Fitting a minibinder to the carrier domain of resC

A methionine sits in the middle of the site we are looking at, a flexible, greasy side chain on a helix, with hydrophobic and polar neighbours around it. It belongs to our target, the carrier domain of the nonribosomal peptide synthetase resC from Aspergillus sclerotiorum.

Here is the target: ESANPAEENLARLWAQVLERKSESIRRGDNFLSLGGDSLAAMRLVNLAARDLRLTLTVADVFNSPILADQANLLRPLV

And here is the starting binder, 89 residues long: SEEEVRKEQIVENVQTILKIQYKKAKSSKNPEELMKELKKEFEELIEYFKEELKDDPEFYEAIKRLIKGGENLIFEVLRRKLEGGGEED

Here is the predicted structure of the unmutated complex.
């Protein structure tokens, strides 16, 4: 049913760290353009590990800031 | 070990943040505003790690020193721009 659960879960975390509504986060949005800064990126990578058990780095966030692209970088927590 | 990998990732993530902010400081056209913003961001980052690493105070102190060291270097760049910025070269 859900075509991309990873994108949906990541969008929820973006909404949390950017203090926005989840429904306002779209797959083509840019984390940095939405106001993501260093603390937001650090919180995001921590939440991905804790809540989703997935690995993401701050470098990943800055190098792939588009939601859909960033979701493709998520890997299982080791 | 998994714990060592996690700590290495935290160090690398913090270093990435400091590198990005250092590059921004070198090219800043508004160093006073950036200094104010970064002071707030680094204070918030330290507070974030105070809670996140509360069970490992030695590592927290290492991370705090890393952030403070990077902050000092970045602010020296910005301070020089405020004192001598705008003249030739």
């Amino acid at each position: 049913e859900s075509a991309n659960p990873a994108e949906e879960n990541l969008a929820r975390l973006w909404a949390q760290v950017l203090e926005r509504k989840s429904e306002s986060i779209r797959r083509g949005d840019n984390f940095l353009s939405l106001g993501g800064d260093s603390l937001a990126a650090m919180r995001l990578v921590n939440l991905a590990a804790r809540d989703l058990r997935l690995t993401l780095t701050v470098a990943d966030v800055f190098n792939s800031p588009i939601l859909a692209d960033q979701a493709n970088l998520l890997r299982p927590l080791v | 070990s998994e714990e060592e990998v996690r700590k290495e990732q935290i160090v690398e993530n913090v270093q990435t943040i400091l590198k990005i902010q250092y590059k921004k400081a070198k090219s800043s056209k508004n160093p006073e505003e950036l200094m104010k913003e970064l002071k707030k961001e680094f204070e918030e980052l330290i507070e974030y790690f105070k809670e996140e690493l509360k069970d490992d105070p030695e590592f927290y102190e290492a991370i705090k020193r890393l952030i403070k060291g990077g902050e000092n270097l970045i602010f020296e760049v910005l301070r020089r721009k405020l004192e001598g910025g705008g003249e030739e070269d």

Every structure and outcome you will meet comes from a computer prediction, and none has been measured. In each round a script mutates the best design so far, which we call the parent.

We begin with I17F/E52L. Ile17, on the binder's first helix, rests against the target's Ser38, Met42 and Val58, while Glu52, on the second, forms a salt bridge with target Arg50. So here's the deal: this variant is predicted to bind far worse. No reliable placement emerges, so we have no new contacts to read. Crowding at 17 or the lost charge pair could be responsible.

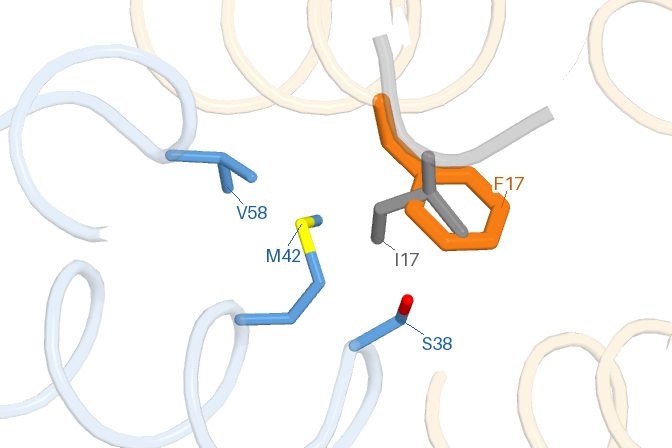
I17F beside target Ser38, Met42 and Val58, with the old side chain gray, the new one orange and target residues blue. Only one of the repeated predictions is pictured each time, with dashes for its possible hydrogen bonds; some don't hold up in repeat predictions, and the text doesn't count them.

Round two is I20L, where the isoleucine leans on target Phe62. The prediction places it about level with the parent, which we keep. Leucine meets the same ring, so either hydrophobic shape seems to serve.

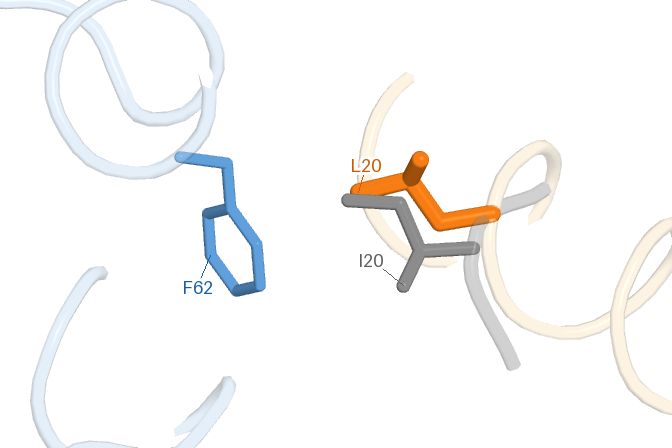
I20L with target Phe62.

Next comes E2Y/Q21N/F49Y. Glu2 grazes the target's Val78, Gln21 hydrogen-bonds to its Ser38, and Phe49 lies against its Met42. The expectation is that this weakens binding greatly. Tyr2 reaches target Leu77, Asn21 hardly meets Ser38, and Tyr49 stays on Met42. The added hydroxyl may suit that greasy spot poorly, but we cannot separate the three effects.

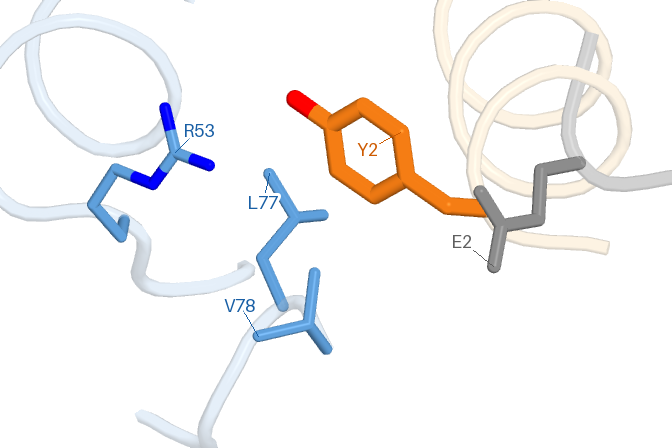
E2Y with target Arg53, Leu77 and Val78.

Round four, E52H, replaces the glutamate paired with target Arg50. According to the prediction, the binder holds on about as well as before, and the parent stays. His52 hydrogen-bonds to target Asn46 instead, while binder Glu41 gains contact with Ser38 and Ile17 loses Met42. The salt bridge looks replaceable.

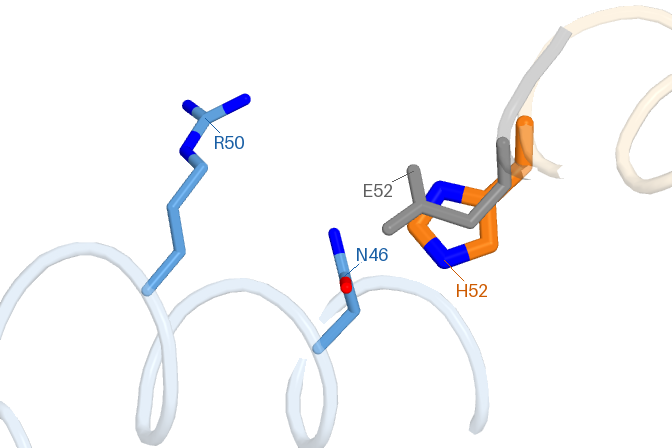
E52H with target Asn46 and Arg50.

Now I10T, at a first-helix position with no lasting target contact. Here's the deal with this one: it is predicted to bind better, and it becomes the parent. Threonine makes no lasting contact either, so the contacts do not explain the gain.

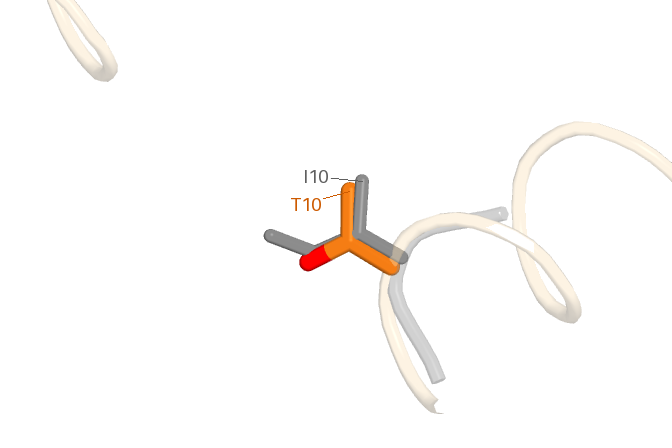
I10T, with no target residue near enough to draw.

Round six is Q21N/E44L/Y48D. Gln21 hydrogen-bonds to target Ser38, and Glu44 brushes target Leu39. Tyr48 covers the target's Leu39, Met42 and Arg43 and hydrogen-bonds to its Asn46. The prediction puts this above the parent, so all three mutations go forward. Asn21 keeps the Ser38 bond, Leu44 settles on Leu39, and Asp48 forms a salt bridge with Arg43, although binder Glu37 now sits near the like charge of target Asp37. Pairing leucine with leucine and acid with base plausibly helps, but no single mutation can claim the credit.

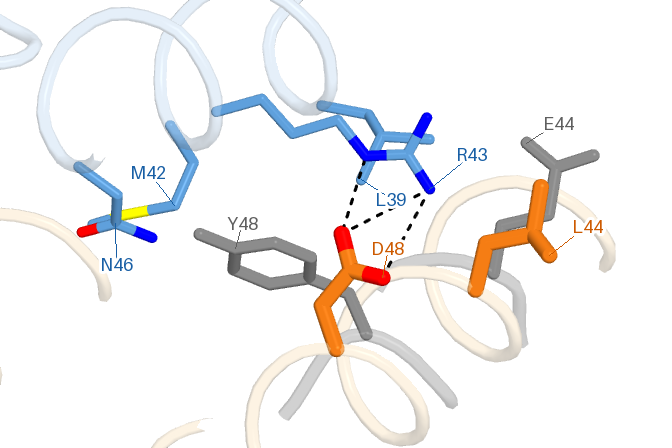
Y48D and E44L with target Leu39, Met42, Arg43 and Asn46.

Then we have E41I. Binder Glu41 lies near the target's negative Asp37, but it also touches Leu39 and hydrogen-bonds to Ser38 and the Leu39 backbone. The forecast is that this weakens binding. Ile41 contacts Ser38 and Leu39, and the binder shifts, picking up target Leu77 and Ala49 through its first helix while losing the Asp48 salt bridge and Phe49's contact with Met42. The glutamate's hydrogen bonds may have been steadying this parent's position.

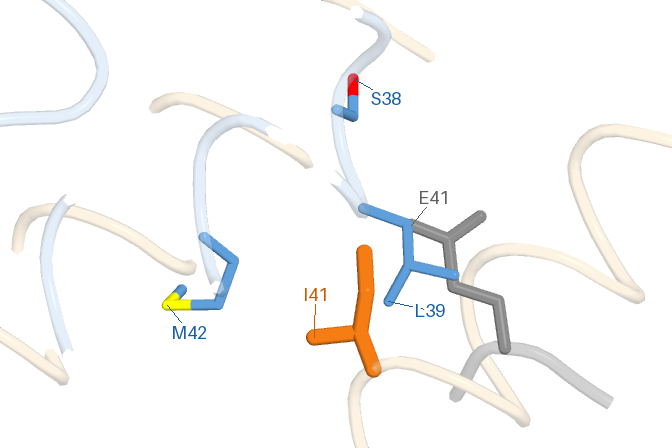
E41I with target Ser38, Leu39 and Met42, the old binder laid onto the new pose.

Round eight, L44Y/D48E, changes the leucine on target Leu39 and the aspartate paired with target Arg43. By the prediction, the binder becomes much worse at holding the target. Glu48 keeps the salt bridge, but Tyr44 lies on Arg43 instead of Leu39, and binder Glu41 loses its bond to Ser38. Keeping the charge pair is apparently not enough.

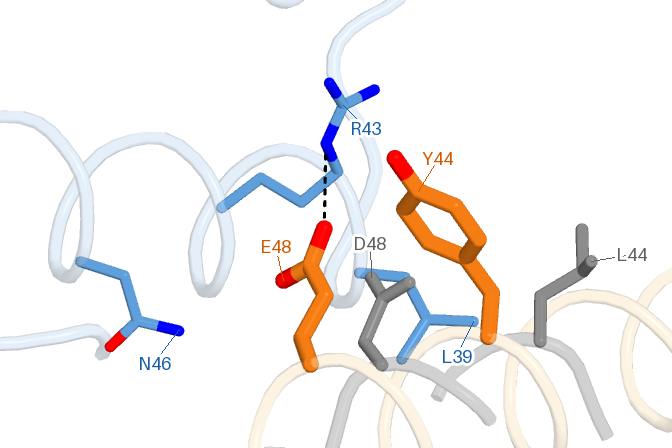
D48E and L44Y with target Leu39, Arg43 and Asn46.

Round nine brings E41Y/D48W/E52T. Glu41 bonds to the target's Ser38 and Leu39 backbone, Asp48 pairs with its Arg43, and Glu52 now only skims its Asn46. The deal here is far worse predicted binding. Tyr41 preserves the hydrogen bonds, Trp48 spreads over Met42, Arg43 and Asn46, and Thr52 has no lasting contact. The added bulk may be a poor trade for the salt bridge.

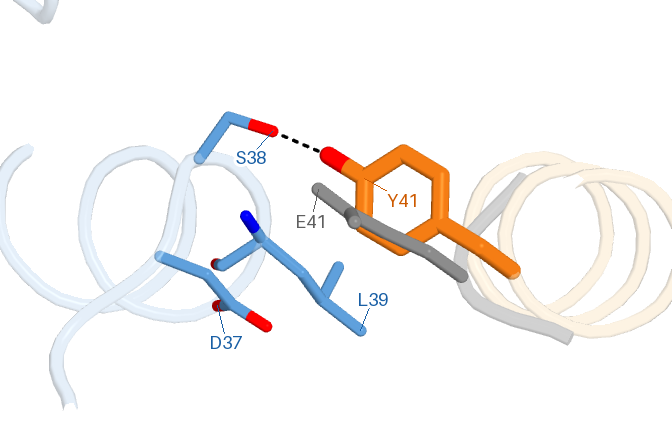
E41Y with target Asp37, Ser38 and Leu39.

On to T16I/I20E/L44E. Thr16 sits against the target's Val58 and Ala59, Ile20 against Phe62, and Leu44 against Leu39. The computed result falls far below the parent. Ile16 adds contact with Phe62, both glutamates keep the old hydrophobic partners, and Glu44 also pairs with Arg43, while binder Glu41 loses its Ser38 bond. Pressing charges against greasy side chains probably costs more than a salt bridge returns.

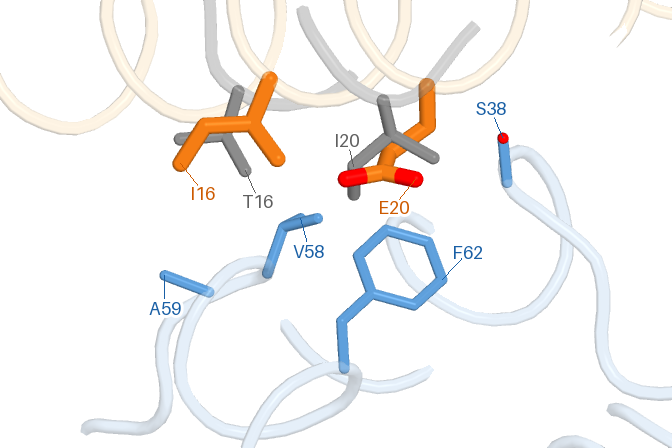
T16I and I20E with target Ser38, Val58, Ala59 and Phe62.

Round eleven is E41I/E52Q. Again, Glu41 bonds to the target's Ser38 and Leu39 backbone near Asp37, and Glu52 skims its Asn46. The expectation is that this strengthens binding, and it becomes the parent. Ile41 rests on Leu39, the repulsion at that position is gone, and Gln52 hydrogen-bonds to Asn46. Notice that E41I alone lost ground on the same parent, so Gln52 makes the difference here. Perhaps its bond supplies the steadying that Glu41 gave, though we never see E52Q by itself.

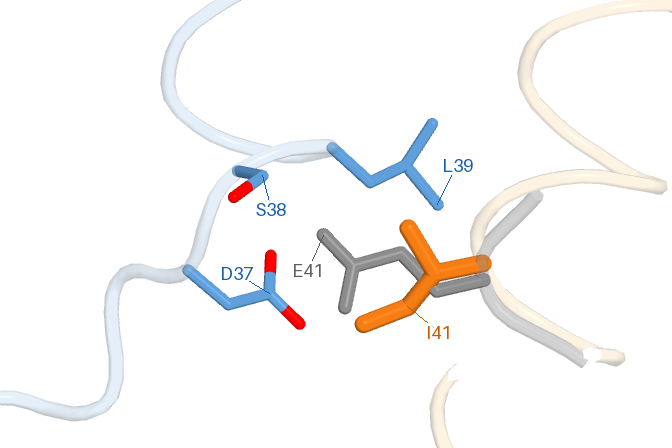
E41I with target Asp37, Ser38 and Leu39.

Now take Q9L/Q15K/K19E, all on the first helix. Gln9 lightly touches the target's Thr55 and Val78, and the other two have no regular partner. According to the prediction, the binder holds far less well. Leu9 contacts Thr55, binder Glu2 and Arg6 reach target Leu77, and Lys15 and Glu19 remain unengaged. These contacts offer no clear reason for the loss.

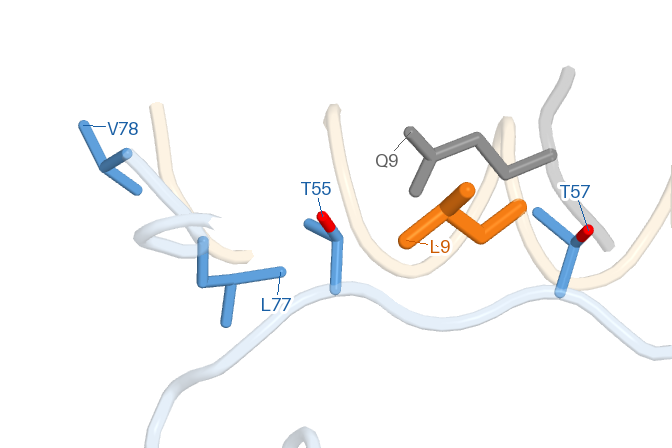
Q9L with target Thr55, Thr57, Leu77 and Val78.

Round thirteen, E8A, trims a glutamate with no stable target contact. Here the deal is about the same predicted binding, so the parent stays. Alanine is equally uninvolved, which probably explains the indifference.

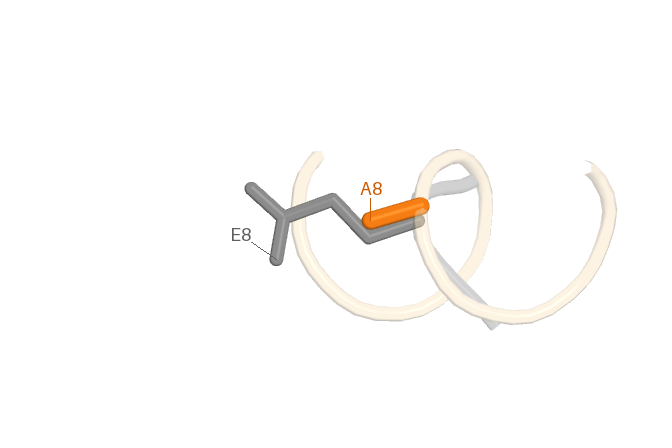
E8A, with no target residue close enough to show.

K24L replaces a lysine that also lacks a regular target partner. The prediction sets it level with the parent, and it is not kept. Leu24 finds no partner either. Binder Arg6 is no longer close to the like charge of target Arg53, with no evident benefit.

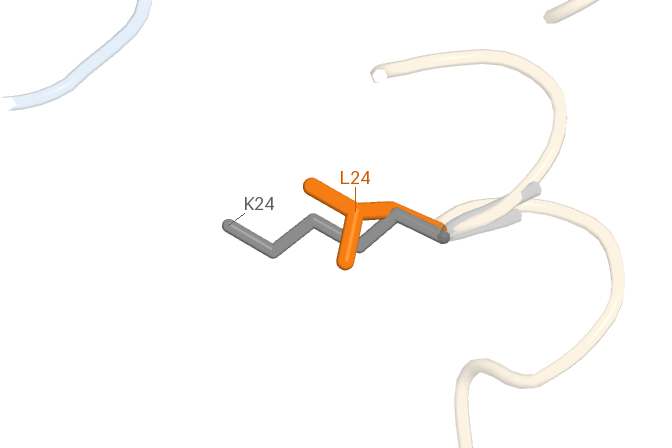
K24L, with no target residue within drawing range.

Round fifteen is L44I/L45H/D48L. Both leucines touch target Leu39, Leu45 also touches Met42, and Asp48 pairs with Arg43. The forecast is weaker binding. Ile44 stays on Leu39, and His45 keeps its neighbours and adds a hydrogen bond to Ser38. But Leu48 only grazes Leu39 and Arg43, and binder Gln52 lets go of Asn46. Losing those polar links, or putting a polar ring on a hydrophobic patch, could account for it.

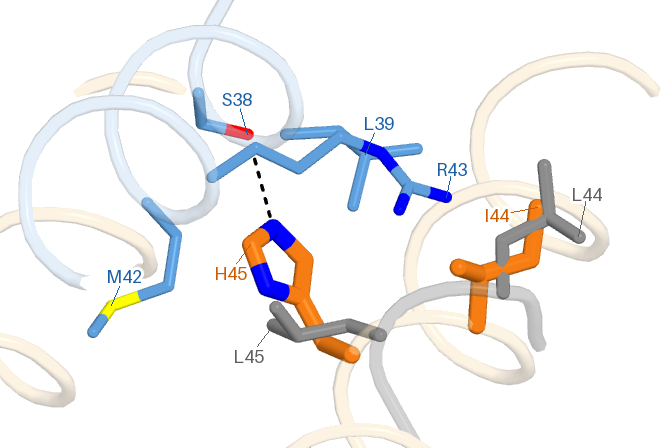
L45H and L44I with target Ser38, Leu39, Met42 and Arg43.

Next is K36R, at a second-helix lysine with no persistent target contact. According to the prediction, the binder is no better or worse at holding on, and we keep the parent. Arginine retains the charge and likewise engages nothing on the target.

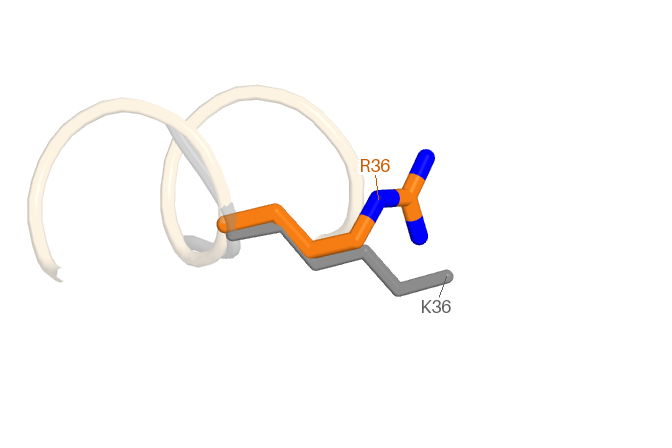
K36R, with no target residue nearby to draw.

Round seventeen, I41W, changes the isoleucine resting on target Leu39. So here's the deal: predicted binding is far worse. Trp41 lies against target Asp37 instead. The large ring probably cannot fit where isoleucine does, and it ends up beside a charge.

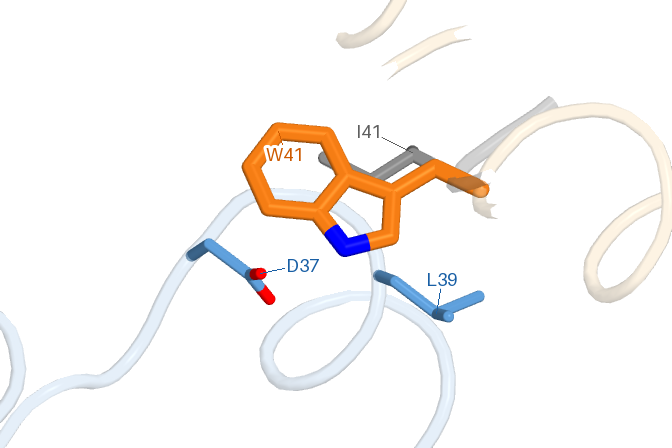
I41W with target Asp37 and Leu39.

D48Q replaces the aspartate paired with target Arg43. The prediction ranks it below the parent. Gln48 still hydrogen-bonds to the arginine, but the salt bridge is gone. Since this mutation stands alone, it is our cleanest hint that a short, charged side chain matters here.

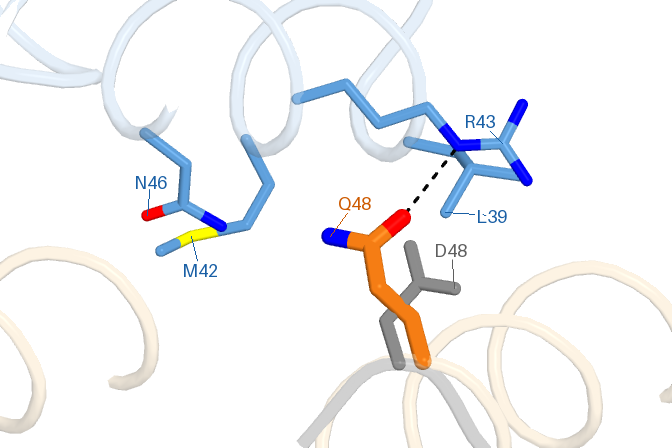
D48Q with target Leu39, Met42, Arg43 and Asn46.

Round nineteen is E2F, where the glutamate now lies against target Val78. The expectation is that it weakens binding sharply. Phe2 nestles among the target's Ala49, Arg53, Leu77 and Val78, and the binder shifts. It gains hydrogen bonds to target Thr55 and the Ser38 backbone, but Leu44 and Leu45 both lose Leu39. The ring seems to win contacts at the edge at the expense of the centre.

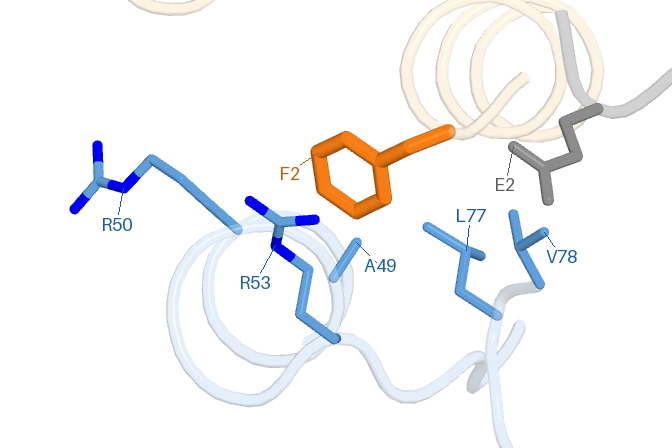
E2F with target Ala49, Arg50, Arg53, Leu77 and Val78, the old binder laid onto the new pose.

That leaves the round eleven design as the best overall, carrying I10T/Q21N/E41I/E44L/Y48D/E52Q. It is predicted to bind far better than the start, and its interface is modelled with confidence.

Here is its sequence: SEEEVRKEQTVENVQTILKINYKKAKSSKNPEELMKELKKIFELLIEDFKEQLKDDPEFYEAIKRLIKGGENLIFEVLRRKLEGGGEED

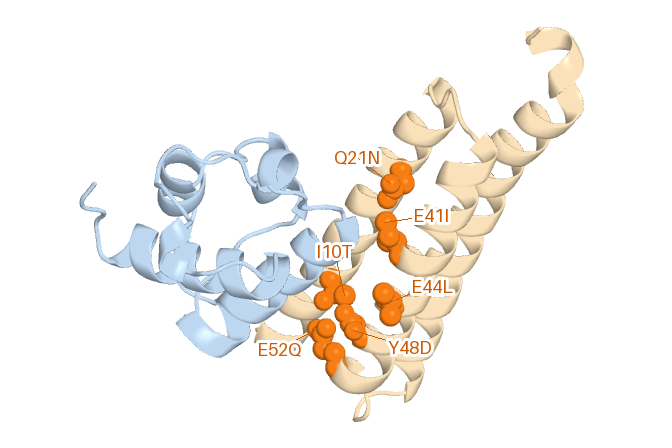
The whole final complex, with the target pale blue, the binder pale orange and side chains that differ from the start as orange spheres.

So what does this target want? The predictions favor a hydrophobic centre, with binder Ile17, Leu45 and Phe49 around target Met42, and the aliphatic Ile41, Leu44 and Leu45 on target Leu39. Along the first helix, binder Asn13 touches Met42 and hydrogen-bonds to the Val58 backbone, Thr16 meets Val58 and Ala59, and isoleucine or leucine at 20 covers Phe62. Asn13 is never varied, so its importance is untested.

Around that centre, the predictions favor matched polar partners: binder Asp48 for target Arg43, Asn21 for Ser38, and Gln52 for Asn46, with Ile41 paying off only alongside Gln52. They also favor threonine at binder position 10, for reasons the contacts do not reveal. They disfavor aromatic rings at positions 2 and 41, a neutral replacement for Asp48 and, less certainly, charges against Leu39 or Phe62. Above all, they discourage gaining contacts at the rim by giving up the hold on the target's Leu39, Met42 and Arg43.